A binder for this site on Ruminiclostridium sufflavum thioredoxin faces a mixed chemical problem. A strand offers backbone hydrogen bonds, nearby loops expose leucine and tyrosine, and a helix places hydrophobic surface right beside charges of both signs.

The target sequence: MPVRITENNFKQEILQSRIPVLVEFFTDGCVTCKKFSPLLAEIEEEFKGRVRVYKINANINEKLVAEYTILSAPSLLFFSSGKEIERKTGIYAKEQIAETLNKILEESK

The starting binder, a nanobody: QVQLQESGGGLVQAGGSLRLSCAVSGITISTYNMYWYRQAPGKQRELVAIIADNGTPAYADSAKGRFTISRDNTKNTVYLQMDNLKPEDTAVYYCNAKRLRRDYWGQGTQVTVSS

Numbering is sequential along each chain, not by antibody convention. All structures and outcomes here are computed, and none has been tested by experiment. Each variant is compared with the reference, the best design so far.

Initially, the binder's Leu47, Ile50 and Ala58 surround target Leu71, while its Asp53 and Asn54 meet target Tyr92. Binder Asn33 hydrogen-bonds to the strand, and the CDR3 loop spans strand and helix.

## Variant 1: position 101

With arginine 101 mutated to phenylalanine, the complex is predicted to be about as stable as before. Arginine hydrogen-bonds to target Ser80 and Ser108 and forms a salt bridge with Glu107. The ring instead lies against these residues, keeps contact with Ile85 and reaches Ile104, while binder Arg102 takes over the salt bridge. Gains and losses may cancel, and the reference stays.

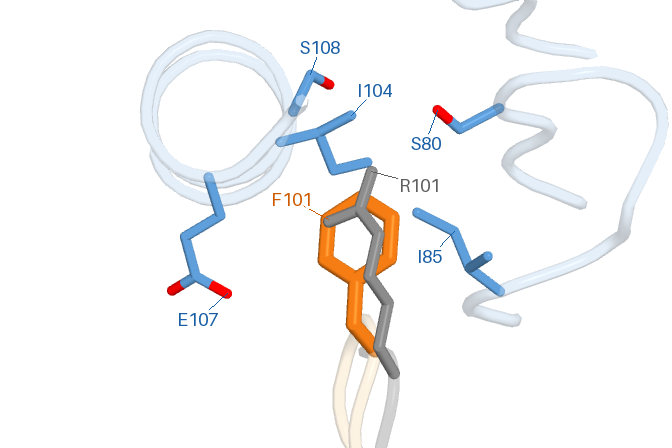
Arginine 101 to phenylalanine, with the old side chain gray, the new one orange, and target residues including Ile85, Ile104 and Glu107 blue. Dashes in these pictures mark polar contacts in a single prediction; the text goes by what most predictions agree on, which may be fewer bonds.

## Variant 2: position 100

Changing leucine 100 to arginine sharply decreases predicted affinity. The leucine's backbone bonds to target Ile85 and Glu86, while its side chain nestles among Glu86, Lys103 and Ile104. The variant cannot be placed reliably, perhaps because a long, charged group suits this niche poorly.

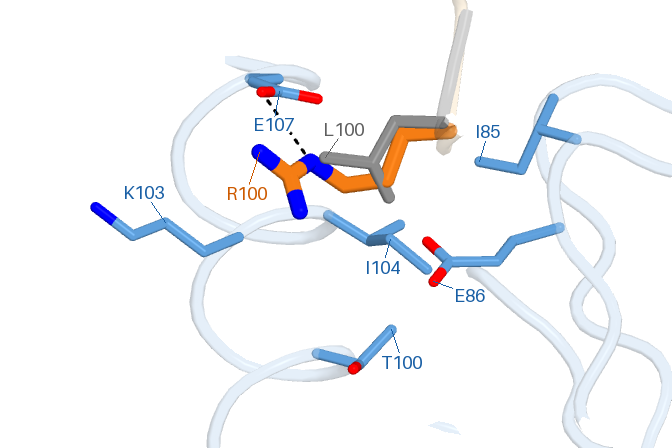
Leucine 100 to arginine, near target Glu86, Lys103 and Ile104.

## Variant 3: positions 58 and 99

If alanine 58 changes to tyrosine and arginine 99 to lysine, binding is expected to be severely compromised. The alanine rests on target Leu71, and the arginine lies near the like-charged target Lys103. No dependable arrangement emerges. Tyrosine might crowd the leucine, but the two effects cannot be separated.

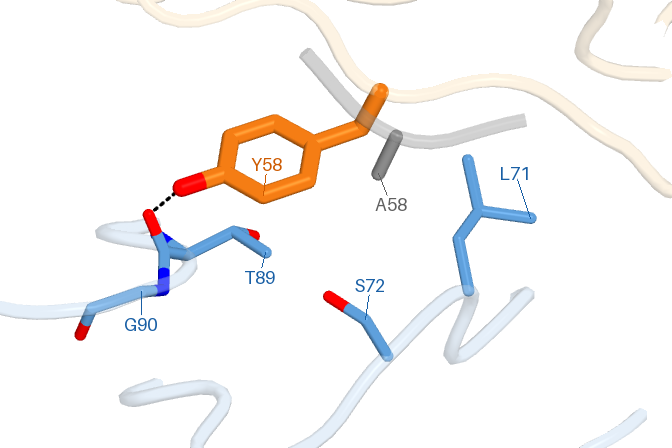
Alanine 58 to tyrosine, near target Leu71 and Thr89.

## Variant 4: position 98

After mutation of lysine 98 to asparagine, the binder is predicted to bind tighter. Lysine has no lasting target contact, whereas asparagine grazes target Ile85 and Glu86. A short, neutral amide may sit more comfortably beside the strand, though such light contact explains little. This variant becomes the reference.

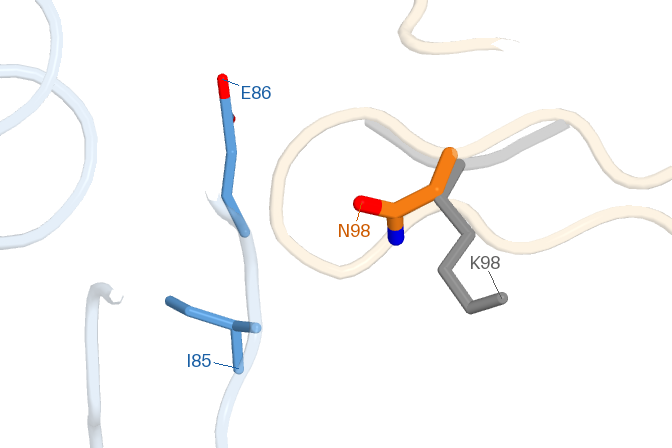
Lysine 98 to asparagine, beside target Ile85 and Glu86.

## Variant 5: positions 35 and 53

Upon changing tyrosine 35 to alanine and aspartate 53 to proline, the complex is expected to form far less readily. The tyrosine only brushes target Arg87, but the aspartate leans on target Tyr92 and hydrogen-bonds to it. Proline lacks that polar side chain and could distort the loop. The variant's placement is uncertain, and either mutation may be responsible.

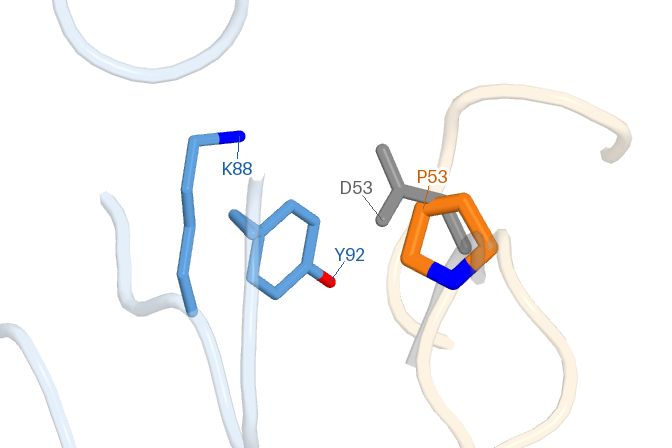
Aspartate 53 to proline, overlaid on the earlier design's pose near target Lys88 and Tyr92.

## Variant 6: position 101

When the binder carrying Asn98 acquires arginine 101 to phenylalanine, the modelled complex is more stable. Polar bonds again give way to ring contacts with target Ser80, Ile85, Ile104 and Glu107. The same mutation is neutral with Lys98, so its value seems to depend on the surrounding loop. Phe101 joins the reference.

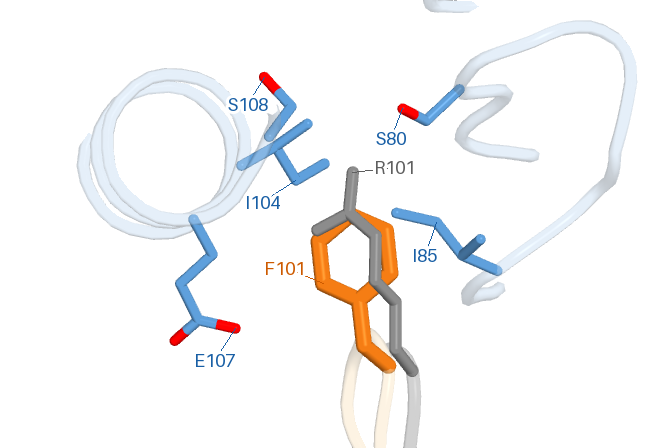
Arginine 101 to phenylalanine, among target Ser80, Ile85, Ile104 and Glu107.

## Variant 7: position 100

In this reference, leucine 100 to arginine decreases predicted affinity. Arginine keeps the backbone bond to target Glu86 and gains a salt bridge with Glu107, but binder Arg99 loses its own bridge to target Glu86. The new charge pair apparently cannot make up for leucine's compact hydrophobic fit.

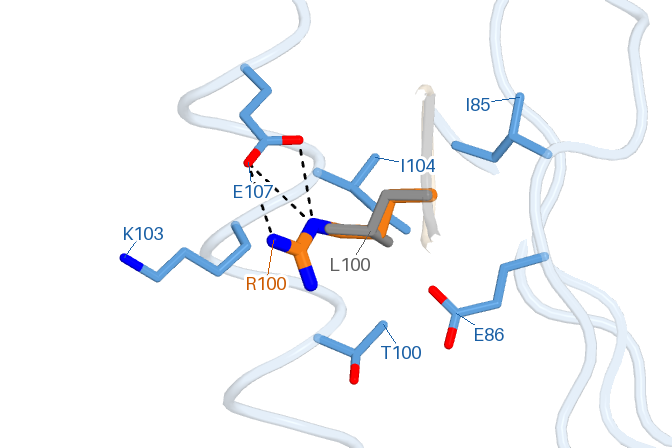
Leucine 100 to arginine, near target Glu86, Ile104 and Glu107.

## Variant 8: position 35

If tyrosine 35 is mutated to arginine, binding is expected to suffer. A glancing contact with target Arg87 becomes a close approach between two positive charges, making repulsion the likely cause.

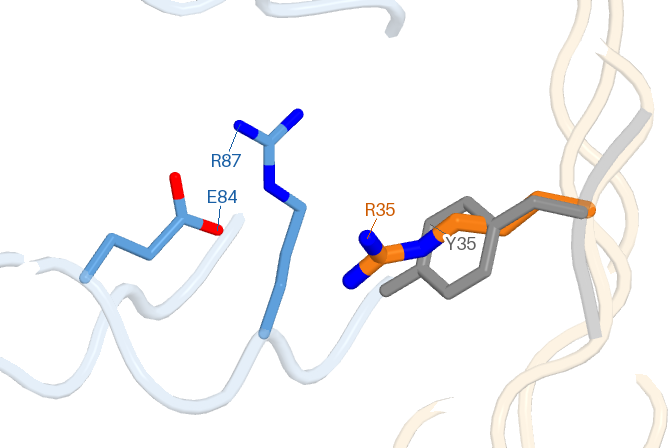
Tyrosine 35 to arginine, near target Glu84 and Arg87.

## Variant 9: position 99

After arginine 99 changes to glycine, the binder is predicted to bind much more loosely. In the reference, this arginine pairs with target Glu86 despite the nearby Lys88 and Lys103. Glycine removes that side chain and may make the loop too flexible; no clear binding geometry remains.

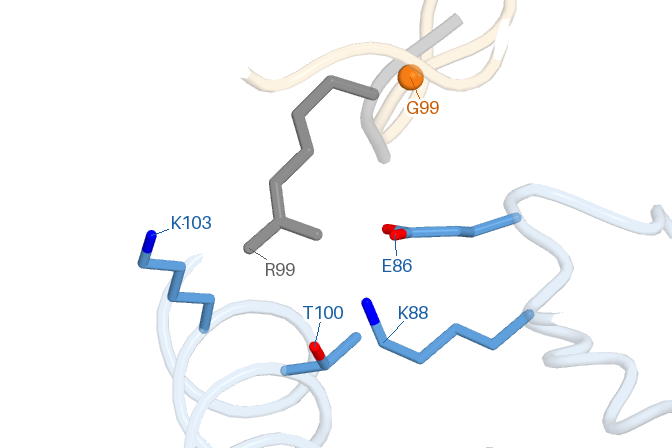
Arginine 99 to glycine, near target Glu86, Lys88 and Lys103.

## Variant 10: positions 100 and 102

Upon mutating leucine 100 to phenylalanine and arginine 102 to aspartate, the complex is predicted to form much less readily. Phenylalanine bonds to the strand through its backbone but loses contact with target Ile104. Aspartate gives up the salt bridge to target Glu107, whose charge it shares. Binder Asn98 and Arg99 also lose their bonds to the strand, suggesting a disturbance across CDR3.

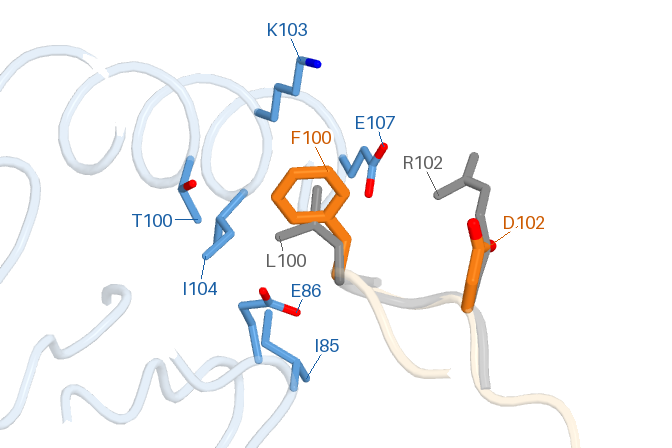
Leucine 100 to phenylalanine and arginine 102 to aspartate, near target Lys103, Ile104 and Glu107.

## Variant 11: positions 50 and 59

With isoleucine 50 changed to serine and tyrosine 59 to methionine, the modelled complex is far less stable. Isoleucine presses against target Leu71, which the small, polar serine scarcely reaches. Position 59 only skims that leucine either way, and binder Thr56 loses contact with target Thr89. Lost hydrophobic cover is a plausible cause, though neither mutation is tested alone.

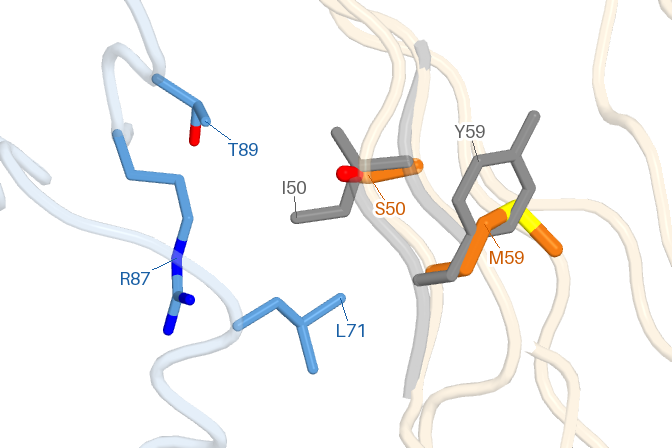
Isoleucine 50 to serine and tyrosine 59 to methionine, near target Leu71 and Thr89.

## Variant 12: position 99

Changing arginine 99 to threonine greatly lowers computed affinity. Short and uncharged, threonine cannot reproduce the salt bridge to target Glu86, and the binder finds no convincing placement. Glycine's flexibility is therefore unlikely to be the only problem at this position.

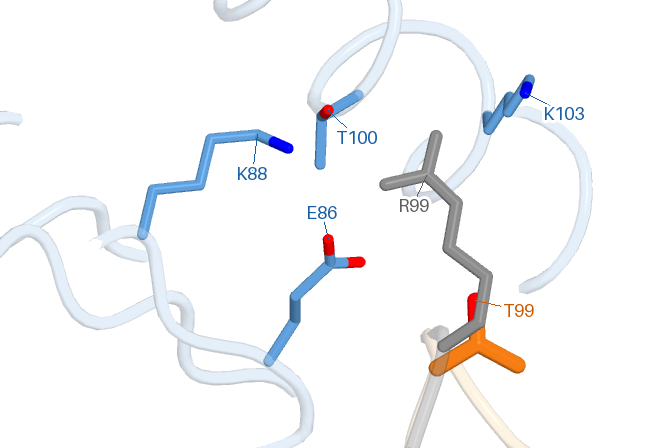
Arginine 99 to threonine, near target Glu86, Lys88 and Lys103.

## Variant 13: positions 33 and 52

If asparagine 33 changes to tyrosine and alanine 52 to glycine, binding is expected to be badly impaired. The asparagine hydrogen-bonds to the backbone of target Arg87, while the alanine lightly touches target Thr89 and Tyr92. A bulky ring may not fit against the strand, but the new geometry is too uncertain to tell.

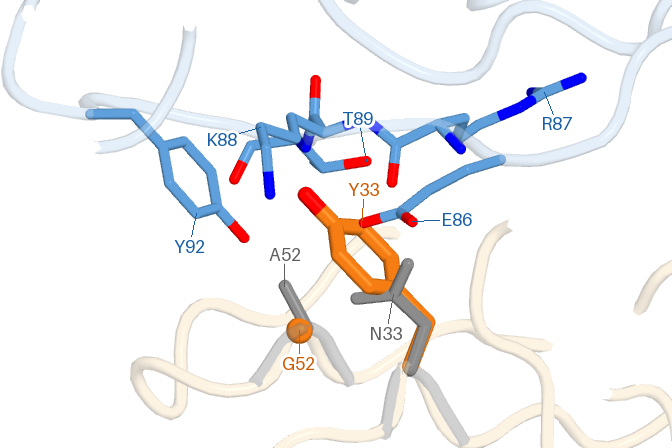
Asparagine 33 to tyrosine and alanine 52 to glycine, overlaid on the earlier design's pose near target Arg87, Thr89 and Tyr92.

## Variant 14: position 98

After mutation of asparagine 98 to leucine, predicted binding is much looser. In the current reference, the asparagine hydrogen-bonds to the backbone of target Ile85. Leucine is similar in size but lacks the amide, and it yields no trustworthy structure, suggesting that polarity matters here.

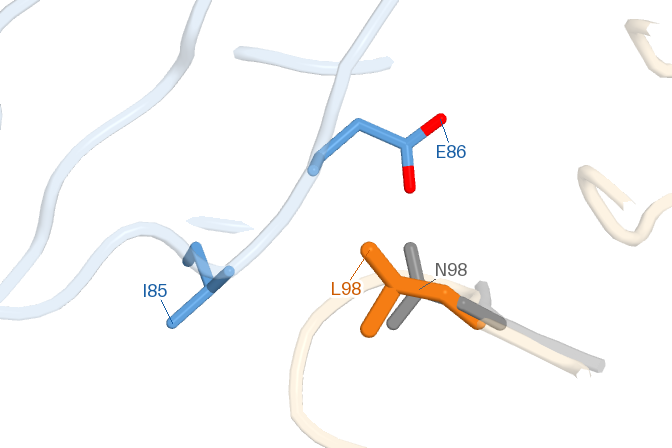
Asparagine 98 to leucine, beside target Ile85 and Glu86.

## Variant 15: positions 99 and 101

Upon changing arginine 99 to lysine and phenylalanine 101 to arginine, the complex is expected to form less readily. Lysine loses the bridge to target Glu86 yet stays near the positive Lys103. Binder Arg101 pairs with target Glu107 but misses Ile104, and binder Asn98 loses its bond to the strand. Reversing the earlier gain at 101 probably contributes.

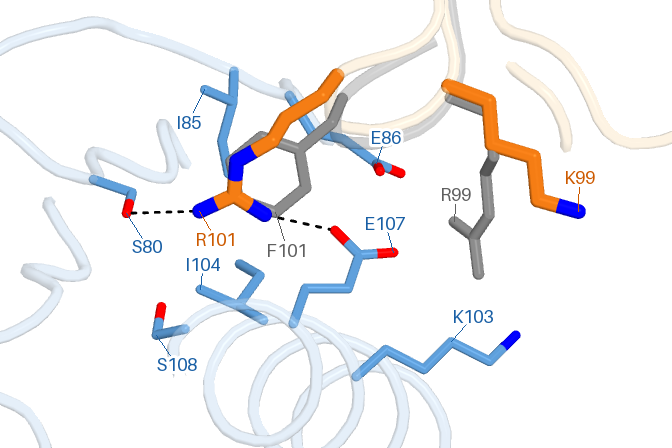
Arginine 99 to lysine and phenylalanine 101 to arginine, near target Glu86, Lys103, Ile104 and Glu107.

## Variant 16: positions 52 and 101

With alanine 52 mutated to glycine and phenylalanine 101 to tryptophan, the complex is predicted to be more stable. The larger ring still covers target Ile85, Ile104 and Glu107, trading Ser80 for Ser108. Glycine just grazes target Tyr92, to which binder Asn54 gains a hydrogen bond. A broader aromatic face, an adjusted CDR2 loop or both could help. Both mutations enter the reference.

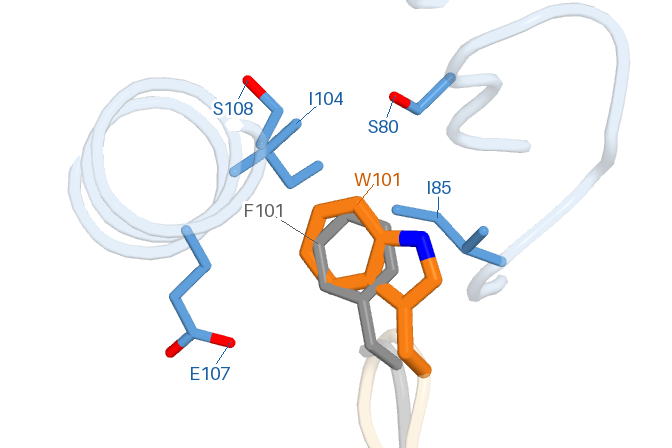
Phenylalanine 101 to tryptophan, among target Ile85, Ile104, Glu107 and Ser108.

## Variant 17: positions 30 and 100

Together, serine 30 to isoleucine and leucine 100 to arginine decrease predicted affinity. Neither residue at position 30 engages the target consistently. Arginine again pairs with target Glu107 but gives up leucine's snug contact with Glu86, echoing its behavior as a single mutation.

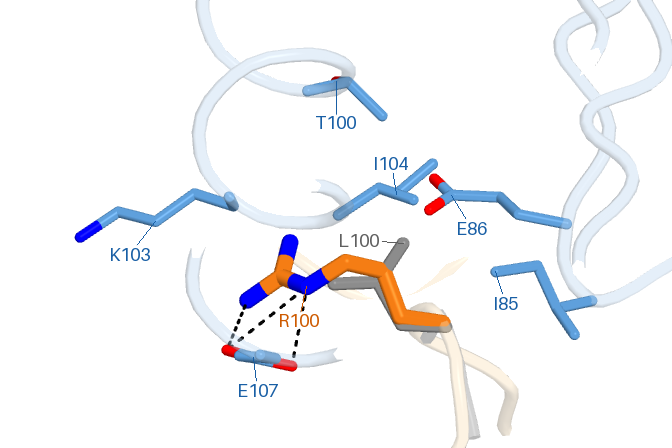
Leucine 100 to arginine, near target Glu86, Lys103 and Glu107.

## Variant 18: positions 99 and 101

If arginine 99 changes to glutamine and tryptophan 101 to phenylalanine, binding is expected to weaken. Glutamine removes a positive charge near target Lys103 but hardly reaches Glu86, and the smaller ring loses target Ile104. Either could matter. Binder Arg99 has no salt bridge in this reference, so its contacts do not explain any benefit it brings.

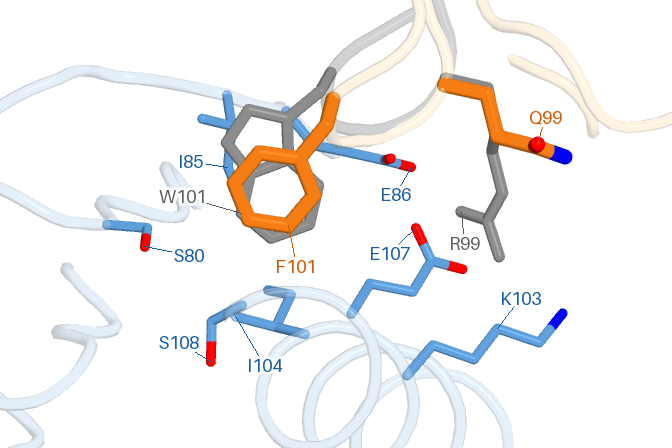
Arginine 99 to glutamine and tryptophan 101 to phenylalanine, near target Ile85, Glu86 and Ile104.

## Variant 19: positions 28 and 100

After threonine 28 changes to proline and leucine 100 to arginine, the binder is predicted to bind far more loosely. Arginine makes its familiar trade of close contact with target Glu86 for a bridge to Glu107, and binder Asn54 loses its hydrogen bond to target Tyr92. Position 28 has no persistent contact either way, so any cost of proline is probably indirect.

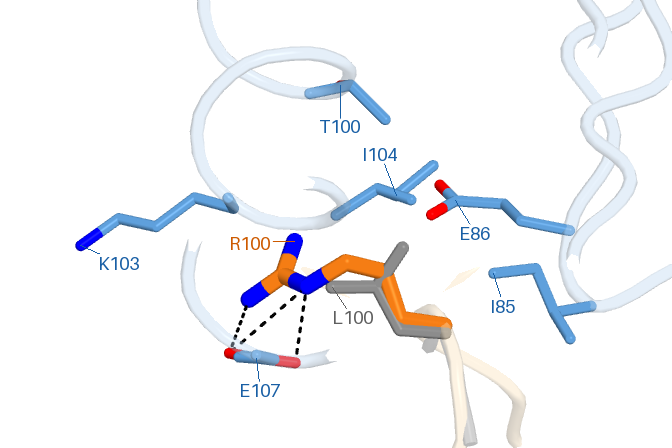
Leucine 100 to arginine, near target Glu86, Ile104 and Glu107.

## What the predictions favor

The best design is variant 16, predicted to bind far better than the start through a confidently modelled interface. It carries alanine 52 to glycine, lysine 98 to asparagine and arginine 101 to tryptophan.

Its sequence: QVQLQESGGGLVQAGGSLRLSCAVSGITISTYNMYWYRQAPGKQRELVAIIGDNGTPAYADSAKGRFTISRDNTKNTVYLQMDNLKPEDTAVYYCNANRLWRDYWGQGTQVTVSS

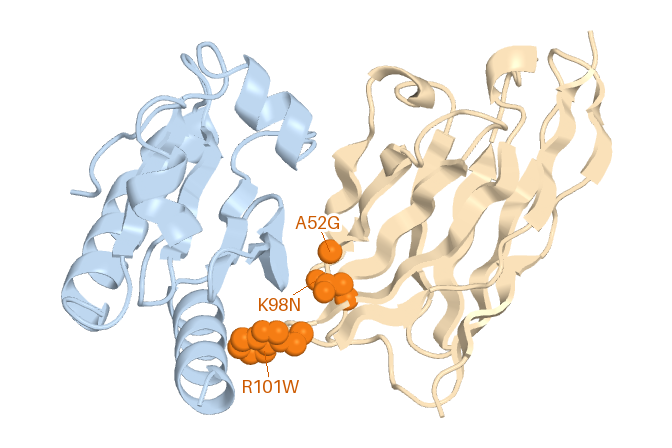
The final complex, with the target pale blue, the binder pale orange and side chains that differ from the start as orange spheres.

The predictions favor a CDR3 that hydrogen-bonds to the target's strand while covering the hydrophobic surface beside it. That means a small amide at binder position 98, arginine at 99, leucine at 100 and, alongside Asn98, an aromatic ring at 101 over target Ile85 and Ile104. Binder Arg102 supplies the partner for target Glu107.

Elsewhere, the favored binder keeps Asn33 against the strand, polar Asp53 and Asn54 at target Tyr92, a tiny residue at 52, and nonpolar side chains at 47, 50 and 58 around target Leu71. Support for these comes only from contacts and paired mutations.

The clearest things to avoid are arginine at binder positions 35 or 100, leucine at 98, and glycine or threonine at 99. On this surface, an added salt bridge does not by itself improve predicted binding.